# Editing a nanobody against Bacillales phosphoglycolate phosphatase

Target phosphoglycolate phosphatase: MNILWDFDGTLFNTYPAYTDILYEVLGSRVSKEEILSHLKISFTHAVKHFGIDEEQVQRILAKEQDLHPANTPPFPYVENILKFSDINVIMTHKPRKEVVYILDYYGWMKYFKEIVAGDDGYPKKPDPSSYIYLHNKYGVDLVIGDREIDIMPAKVIGIKTCLFQNNTPGADMYLTTYEDFFKNLIEV

Starting nanobody, numbered sequentially rather than by an antibody scheme: QVQLVESGGGMVQPGGSLRLSCAASGFIISEHTMHWVRRAPGKGPEWVSTIHPVGGRISYADSVEGRFTISRDNAKNTLYLQMNSLKPEDTALYYCAKVDINRGSRLYFYWGQGTQVTVSS

Co-folded model of the target and the binder:
Amino acid sequence: MNILWDFDGTLFNTYPAYTDILYEVLGSRVSKEEILSHLKISFTHAVKHFGIDEEQVQRILAKEQDLHPANTPPFPYVENILKFSDINVIMTHKPRKEVVYILDYYGWMKYFKEIVAGDDGYPKKPDPSSYIYLHNKYGVDLVIGDREIDIMPAKVIGIKTCLFQNNTPGADMYLTTYEDFFKNLIEV
Amino acid sequence: QVQLVESGGGMVQPGGSLRLSCAASGFIISEHTMHWVRRAPGKGPEWVSTIHPVGGRISYADSVEGRFTISRDNAKNTLYLQMNSLKPEDTALYYCAKVDINRGSRLYFYWGQGTQVTVSS
């Protein structure tokens, strides 16, 4: 089985750290729950919605660059799925340097055949170009992400979809925890 | 038709060894990724080990790494699990498995009937 993974909120539990940074920069005037919901749409959307100015954006980006990988840990049990899989690939809007920094810290570079990062010049999700590239090269069987935007390109090209910690209708498979991955396979 | 038949289970003391076998028919085992999965009493399926097609990697769950060895005999179309340094927590029904990714929108395991491993003093 060949799996295409999103990074943030899917492989690595990064959103708590990002939410805390925005909460600090916004001076605690907006709840963490509200910040998270808009961050899960996109960073650009959150900037516009909260009226975050350019100085604040630079402070946020600087704080994100200073995050230690121990503060953005992998989700429990996901490593067992990486070991189970034949091929794992990543497609993310995250810059390559940040992806590699986290993966190298955990010793997880070995699990991924290829990484398509945010600075690789592909159009952003839901444009299917990066997914088509990875699918043509590796034969992707399953896409796992935490947002609807992660699965939309897979649906366009007929790849099976999984939503992690997101109950929005439209995926083939749903997971609250990766420990349940093998329970969701149908016995023949 | 795909069929998988597990054997070699039994009762063994802690620290003992067993070798499980899985006879495959209806497909060529060396052309497919094969898995060992176990089901402990009152628990769901737990992944144990994977062997990829020739030239592919072998992987283990952390709980069994260094104690279990997955292998195959292509001439006999048979998968093996050598289990050493067995612990009471290894007590389970053991299955060999093949994932079918070509069936509709869902993912399927093909499983055998399983072979019981019981580790107790």

Every structure and every effect on binding described here comes from computation, not experiment.

## Step 1: S59I

S59I is expected to weaken the complex greatly. In the binder's CDR2, Ser59 rests against target Lys83 and hydrogen-bonds to its backbone. Isoleucine adds bulk and lacks a hydroxyl, a plausible cause, though the variant cannot be placed reliably on the target. The starting design remains the running best.

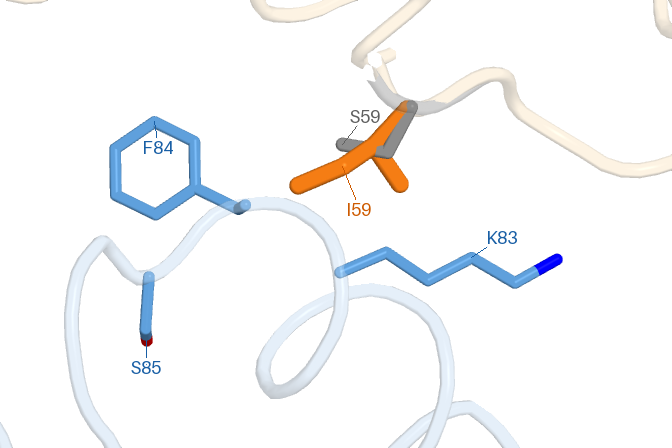
S59I laid onto the earlier pose near target Lys83, Phe84 and Ser85, with the old side chain gray, the new one orange and target residues blue. Here and below, any dashes link polar atoms that lie close in one sampled model; the text goes by what most predictions agree on, which may be fewer bonds.

## Step 2: F109L

The F109L variant's predicted grip is about as tight as before. In CDR3, Phe109 lies against target Phe84, Phe182 and Leu185. The smaller leucine keeps only Leu185 of these, but backbone hydrogen bonds to target Ile186 and Val188 survive, perhaps cushioning the loss. The edit is not kept.

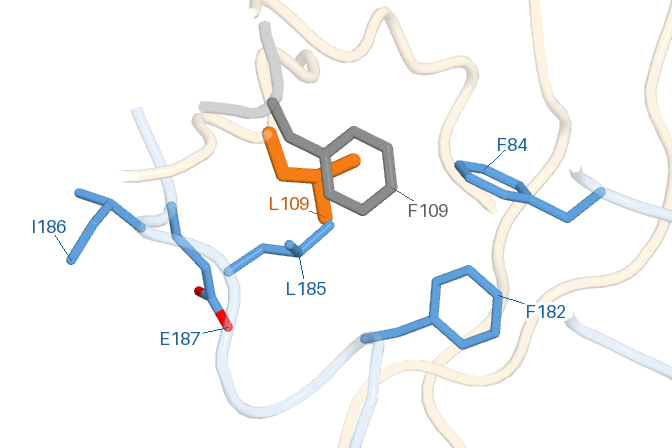
F109L among target Phe84, Phe182, Leu185 and Ile186.

## Step 3: H35L and T50K

This variant's computed affinity sinks far below the running best. Binder His35 sits against target Phe84, while binder Thr50 only grazes target Lys83 and Phe84. No trustworthy pose emerges. Losing the histidine ring or placing a positive charge near Lys83 could be responsible, and both edits are dropped.

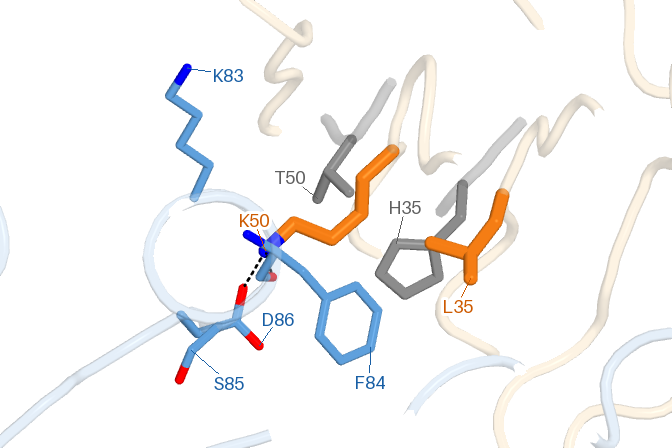
H35L and T50K near target Lys83, Phe84, Ser85 and Asp86.

## Step 4: I101K and Y108R

This variant is predicted to bind more tightly than the running best. Binder Ile101 presses a nonpolar side chain against target Asp141; lysine keeps that contact and adds a salt bridge, though a backbone hydrogen bond to target Lys160 goes. Binder Tyr108 touches target Ile186 and Val188, whereas arginine finds no lasting partner.

Elsewhere, binder Pro45 and Trp111 gain contact with target Ile186, while binder Arg39, Val99 and Gly104 each lose an interaction. The new charge pair is a likely contributor, but neither edit is tested alone. Both carry forward.

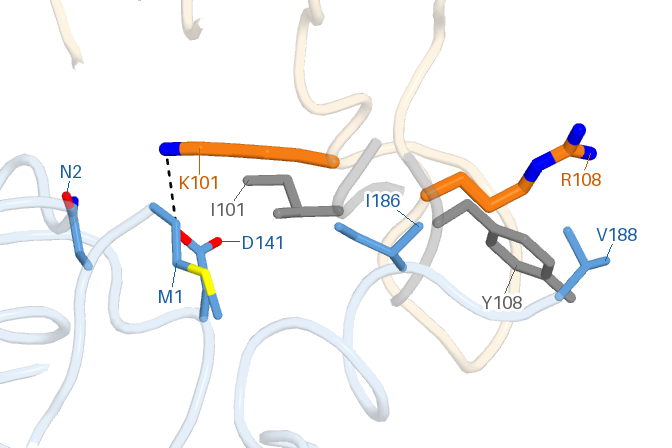
I101K and Y108R with target Asp141, Ile186 and Val188.

## Step 5: F109L

F109L is now expected to strengthen the complex, and it is kept. In this background, binder Phe109 contacts target Phe84, Leu185 and Ile186. Leucine retains the first two and forms a backbone hydrogen bond with Leu185. Binder Val99 also settles against target Met1 and Phe84, and binder Gly104 regains its hydrogen bond to target Lys160. The smaller side chain may let the loop seat better. Compare step 2: an edit's value can depend on its neighbors.

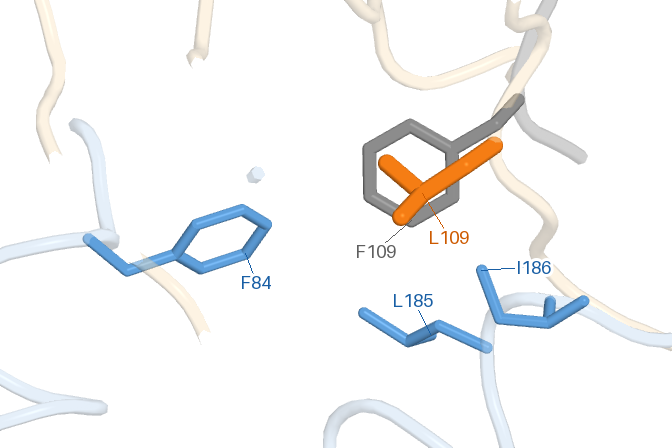
F109L beside target Phe84, Leu185 and Ile186.

## Step 6: S105Y and R108N

The modelled grip is looser than before. Binder Ser105 only brushes the target, whereas Tyr105 hydrogen-bonds through its backbone to target Lys160. Binder position 108 stays marginal. However, binder Gly104 loses its own bond to Lys160 and binder Val99 leaves target Met1, which may outweigh the gain. Neither edit stays.

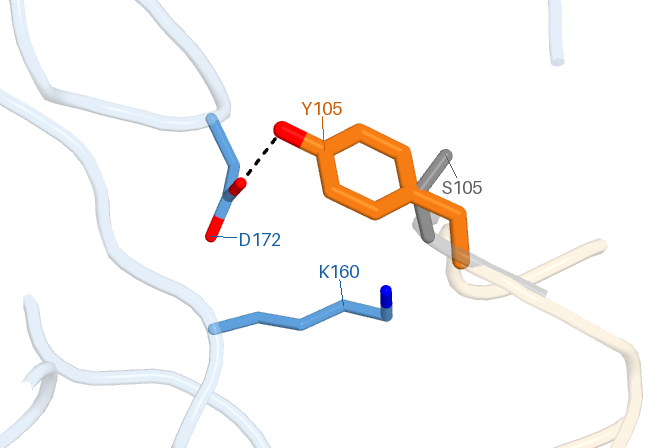
S105Y near target Lys160 and Asp172.

## Step 7: R106P and L107I

Predicted affinity stays roughly level with the running best. Binder Arg106 has little contact for proline to lose. At binder position 107, isoleucine keeps target Met1 and Asp141 and trades Leu142 for Lys160 and Leu185, suggesting that either aliphatic side chain fits. Binder Gly104 loses its hydrogen bond. The running best is unchanged.

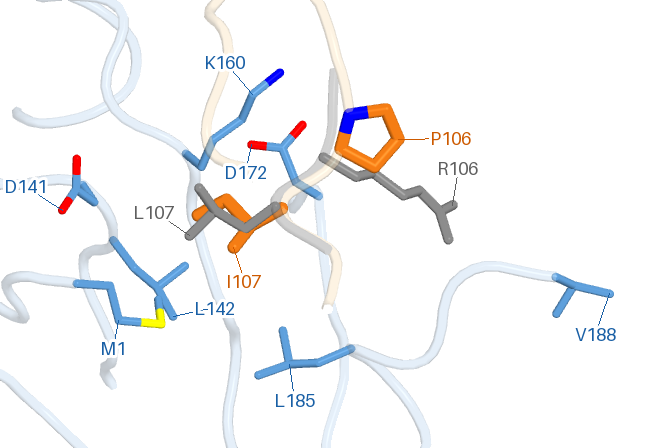
R106P and L107I with target Met1, Asp141, Leu142, Lys160 and Leu185.

## Step 8: N102P and G104I

This variant is computed to bind less tightly than the running best. Binder Asn102 has no stable partner, and proline merely skims target Asp141. Binder Ile104 lacks glycine's backbone bond to target Lys160. Since step 7 loses that bond without evident cost, restricted loop flexibility may be the better explanation. Both edits are discarded.

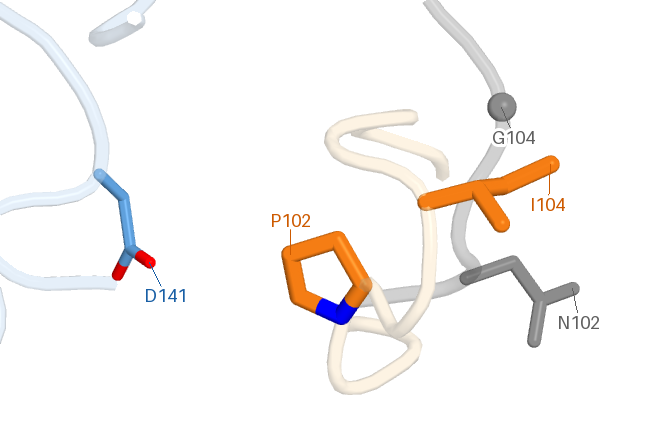
N102P and G104I near target Asp141, with the old binder laid onto the new pose.

## Step 9: T50M and R106W

Together, these edits are expected to weaken the complex. Binder Met50, like threonine, hardly reaches the target, while Trp106 replaces arginine's glancing contacts with packing against target Asp172 and Met173. Binder Glu65 gains a salt bridge to target Lys83, but binder His52 loses its hydrogen bond to target Asp86. That loss may count for more than the additions. The pair is not kept.

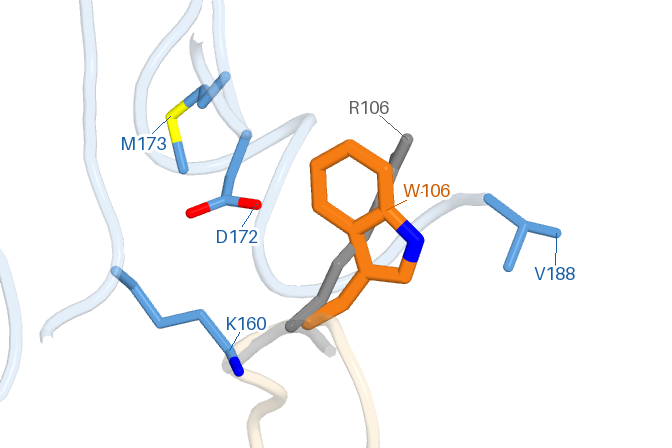
R106W near target Lys160, Asp172, Met173 and Val188.

## Step 10: P53K and S105R

The predicted grip is tighter than before, and both edits carry forward. Binder position 53 has no steady contact as either proline or lysine, and Arg105, like serine, only grazes target Lys160. The gains lie elsewhere: binder Pro45 meets target Phe182, and binder His52 bonds to the backbone of target Lys83. The edited residues' own contacts do not explain the result, so the effect may be indirect.

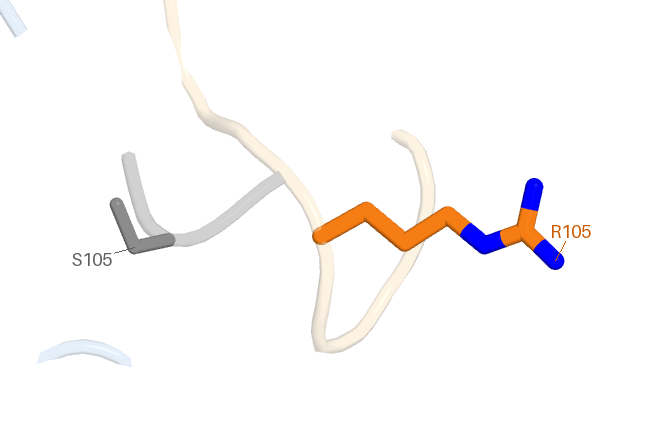
S105R, with the old binder laid onto the new pose and no target residue close enough to draw.

## Step 11: R103K and L109N

Computed affinity falls below the running best. Binder position 103 makes no lasting contact either way. Binder Leu109 touches target Phe84, Leu185 and Ile186, but asparagine keeps only Leu185, bonding to its backbone. Binder Val99 and Leu107 also lose target Met1 and Leu142, respectively. A polar amide probably suits this greasy patch poorly, though the edit is not isolated. Both are dropped.

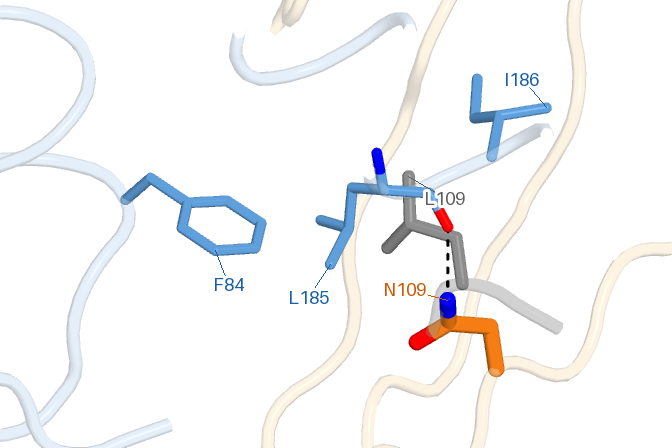
L109N beside target Phe84, Leu185 and Ile186.

## Step 12: L109P

The L109P variant is predicted to bind less tightly than the running best. Proline keeps target Leu185 and Ile186 but exchanges Phe84 for Val188. Binder Val99 shifts from target Met1 to Leu185, and binder Leu107 loses target Leu142. Being nonpolar is apparently not enough without leucine's reach, so leucine stays.

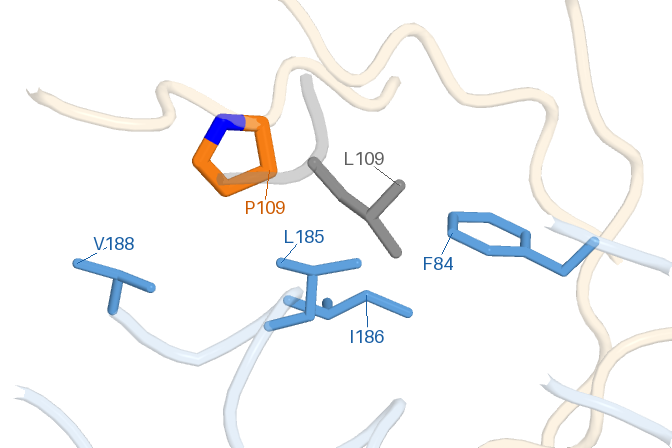
L109P among target Phe84, Leu185, Ile186 and Val188.

## Step 13: R106P

R106P is expected to leave the complex essentially unchanged. Binder Arg106 brushes target Lys160, and proline brushes target Glu187 instead. As step 7 suggests, this arginine seems to contribute little. The edit is not adopted.

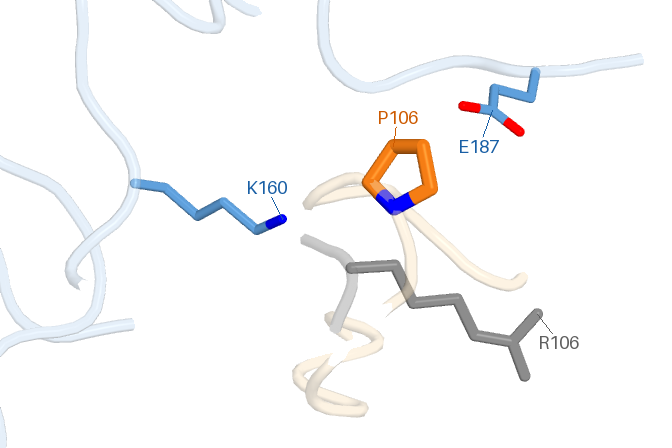
R106P near target Lys160 and Glu187.

## Step 14: R106Q and L109I

The modelled grip loosens. Binder Gln106 gives up arginine's faint contact, while Ile109 keeps target Leu185 and Ile186 but misses Phe84. Binder Pro45 and Leu107 lose target Phe182 and Leu142, respectively. Because position 106 tolerates proline, isoleucine's branching near the backbone is the likelier, though unproven, cause. Neither edit stays.

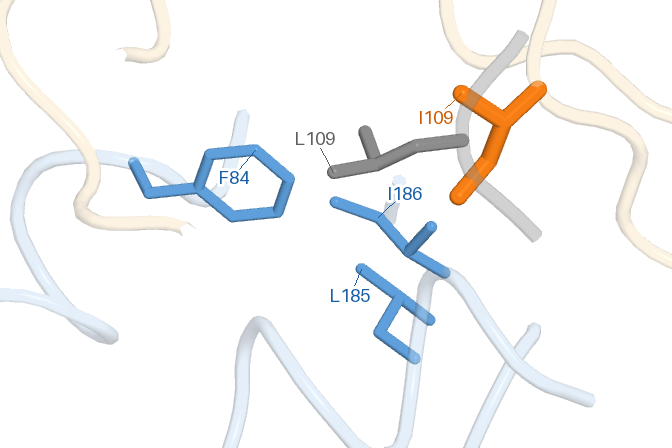
L109I beside target Phe84, Leu185 and Ile186.

## Step 15: L109K

Predicted affinity drops below the running best. Lysine replaces leucine's nonpolar packing with hydrogen bonds to the backbone of target Leu185 and Val188. Binder Arg39 regains a salt bridge to target Glu187 and binder Arg105 meets target Gly158, but binder Pro45 and Val99 lose hydrophobic contacts. The gains apparently cannot repay the lost packing, and the edit is discarded.

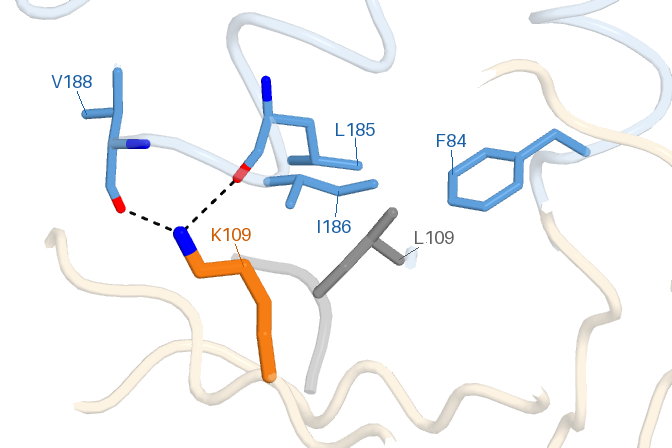
L109K among target Phe84, Leu185, Ile186 and Val188.

## Step 16: H52Y and G104N

This variant is computed to bind about as tightly as the running best. Like histidine, binder Tyr52 bonds to the backbone of target Lys83 and rests on target Asp86, but it loses the hydrogen bond to Asp86. That bond alone may therefore not explain step 9. Binder position 104 has no steady contact before or after, and binder Arg57 and Ser59 each shed one interaction. The edits are not kept.

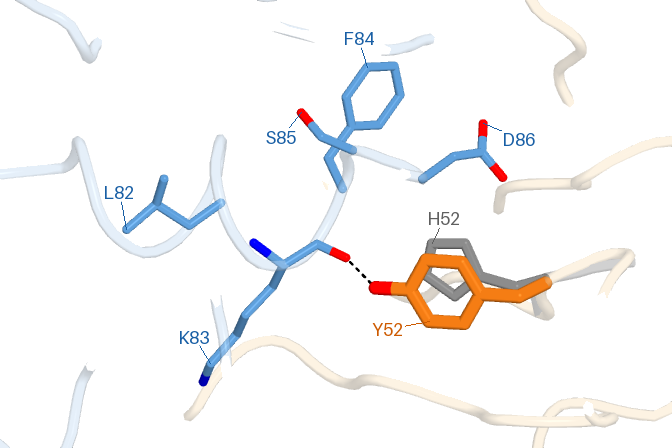
H52Y near target Lys83, Phe84, Ser85 and Asp86.

## The resulting design: P53K, I101K, S105R, Y108R and F109L

The overall best is the step 10 design, predicted to bind far more tightly than the start.

Final sequence: QVQLVESGGGMVQPGGSLRLSCAASGFIISEHTMHWVRRAPGKGPEWVSTIHKVGGRISYADSVEGRFTISRDNAKNTLYLQMNSLKPEDTALYYCAKVDKNRGRRLRLYWGQGTQVTVSS

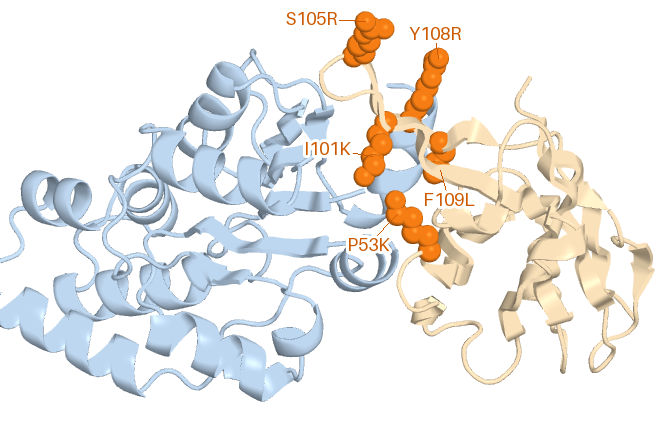
The whole final complex, with the target pale blue, the binder pale orange and side chains that differ from the start as orange spheres.

## What this target wants from a binder

The predictions favor nonpolar cover over target Met1, Phe84, Leu142, Phe182, Leu185 and Ile186, supplied by binder Pro45, Trp47, Val99, Leu107, Leu109 and Trp111. Once the step 4 edits are present, leucine is the best residue tried at 109, apparently because it reaches Phe84 without phenylalanine's bulk.

Around that patch, they favor polar partners: binder Lys101 for target Asp141, binder Ser59 and Asp62 for target Lys83, and binder Thr33, His52 and Arg57 for target Asp86. Binder position 106 tolerates proline, and Lys53 and Arg105 are favored as a pair despite little direct contact.

They disfavor isoleucine at binder position 59, H35L combined with T50K, N102P combined with G104I, and proline or polar residues at 109, even when the polar ones add hydrogen bonds.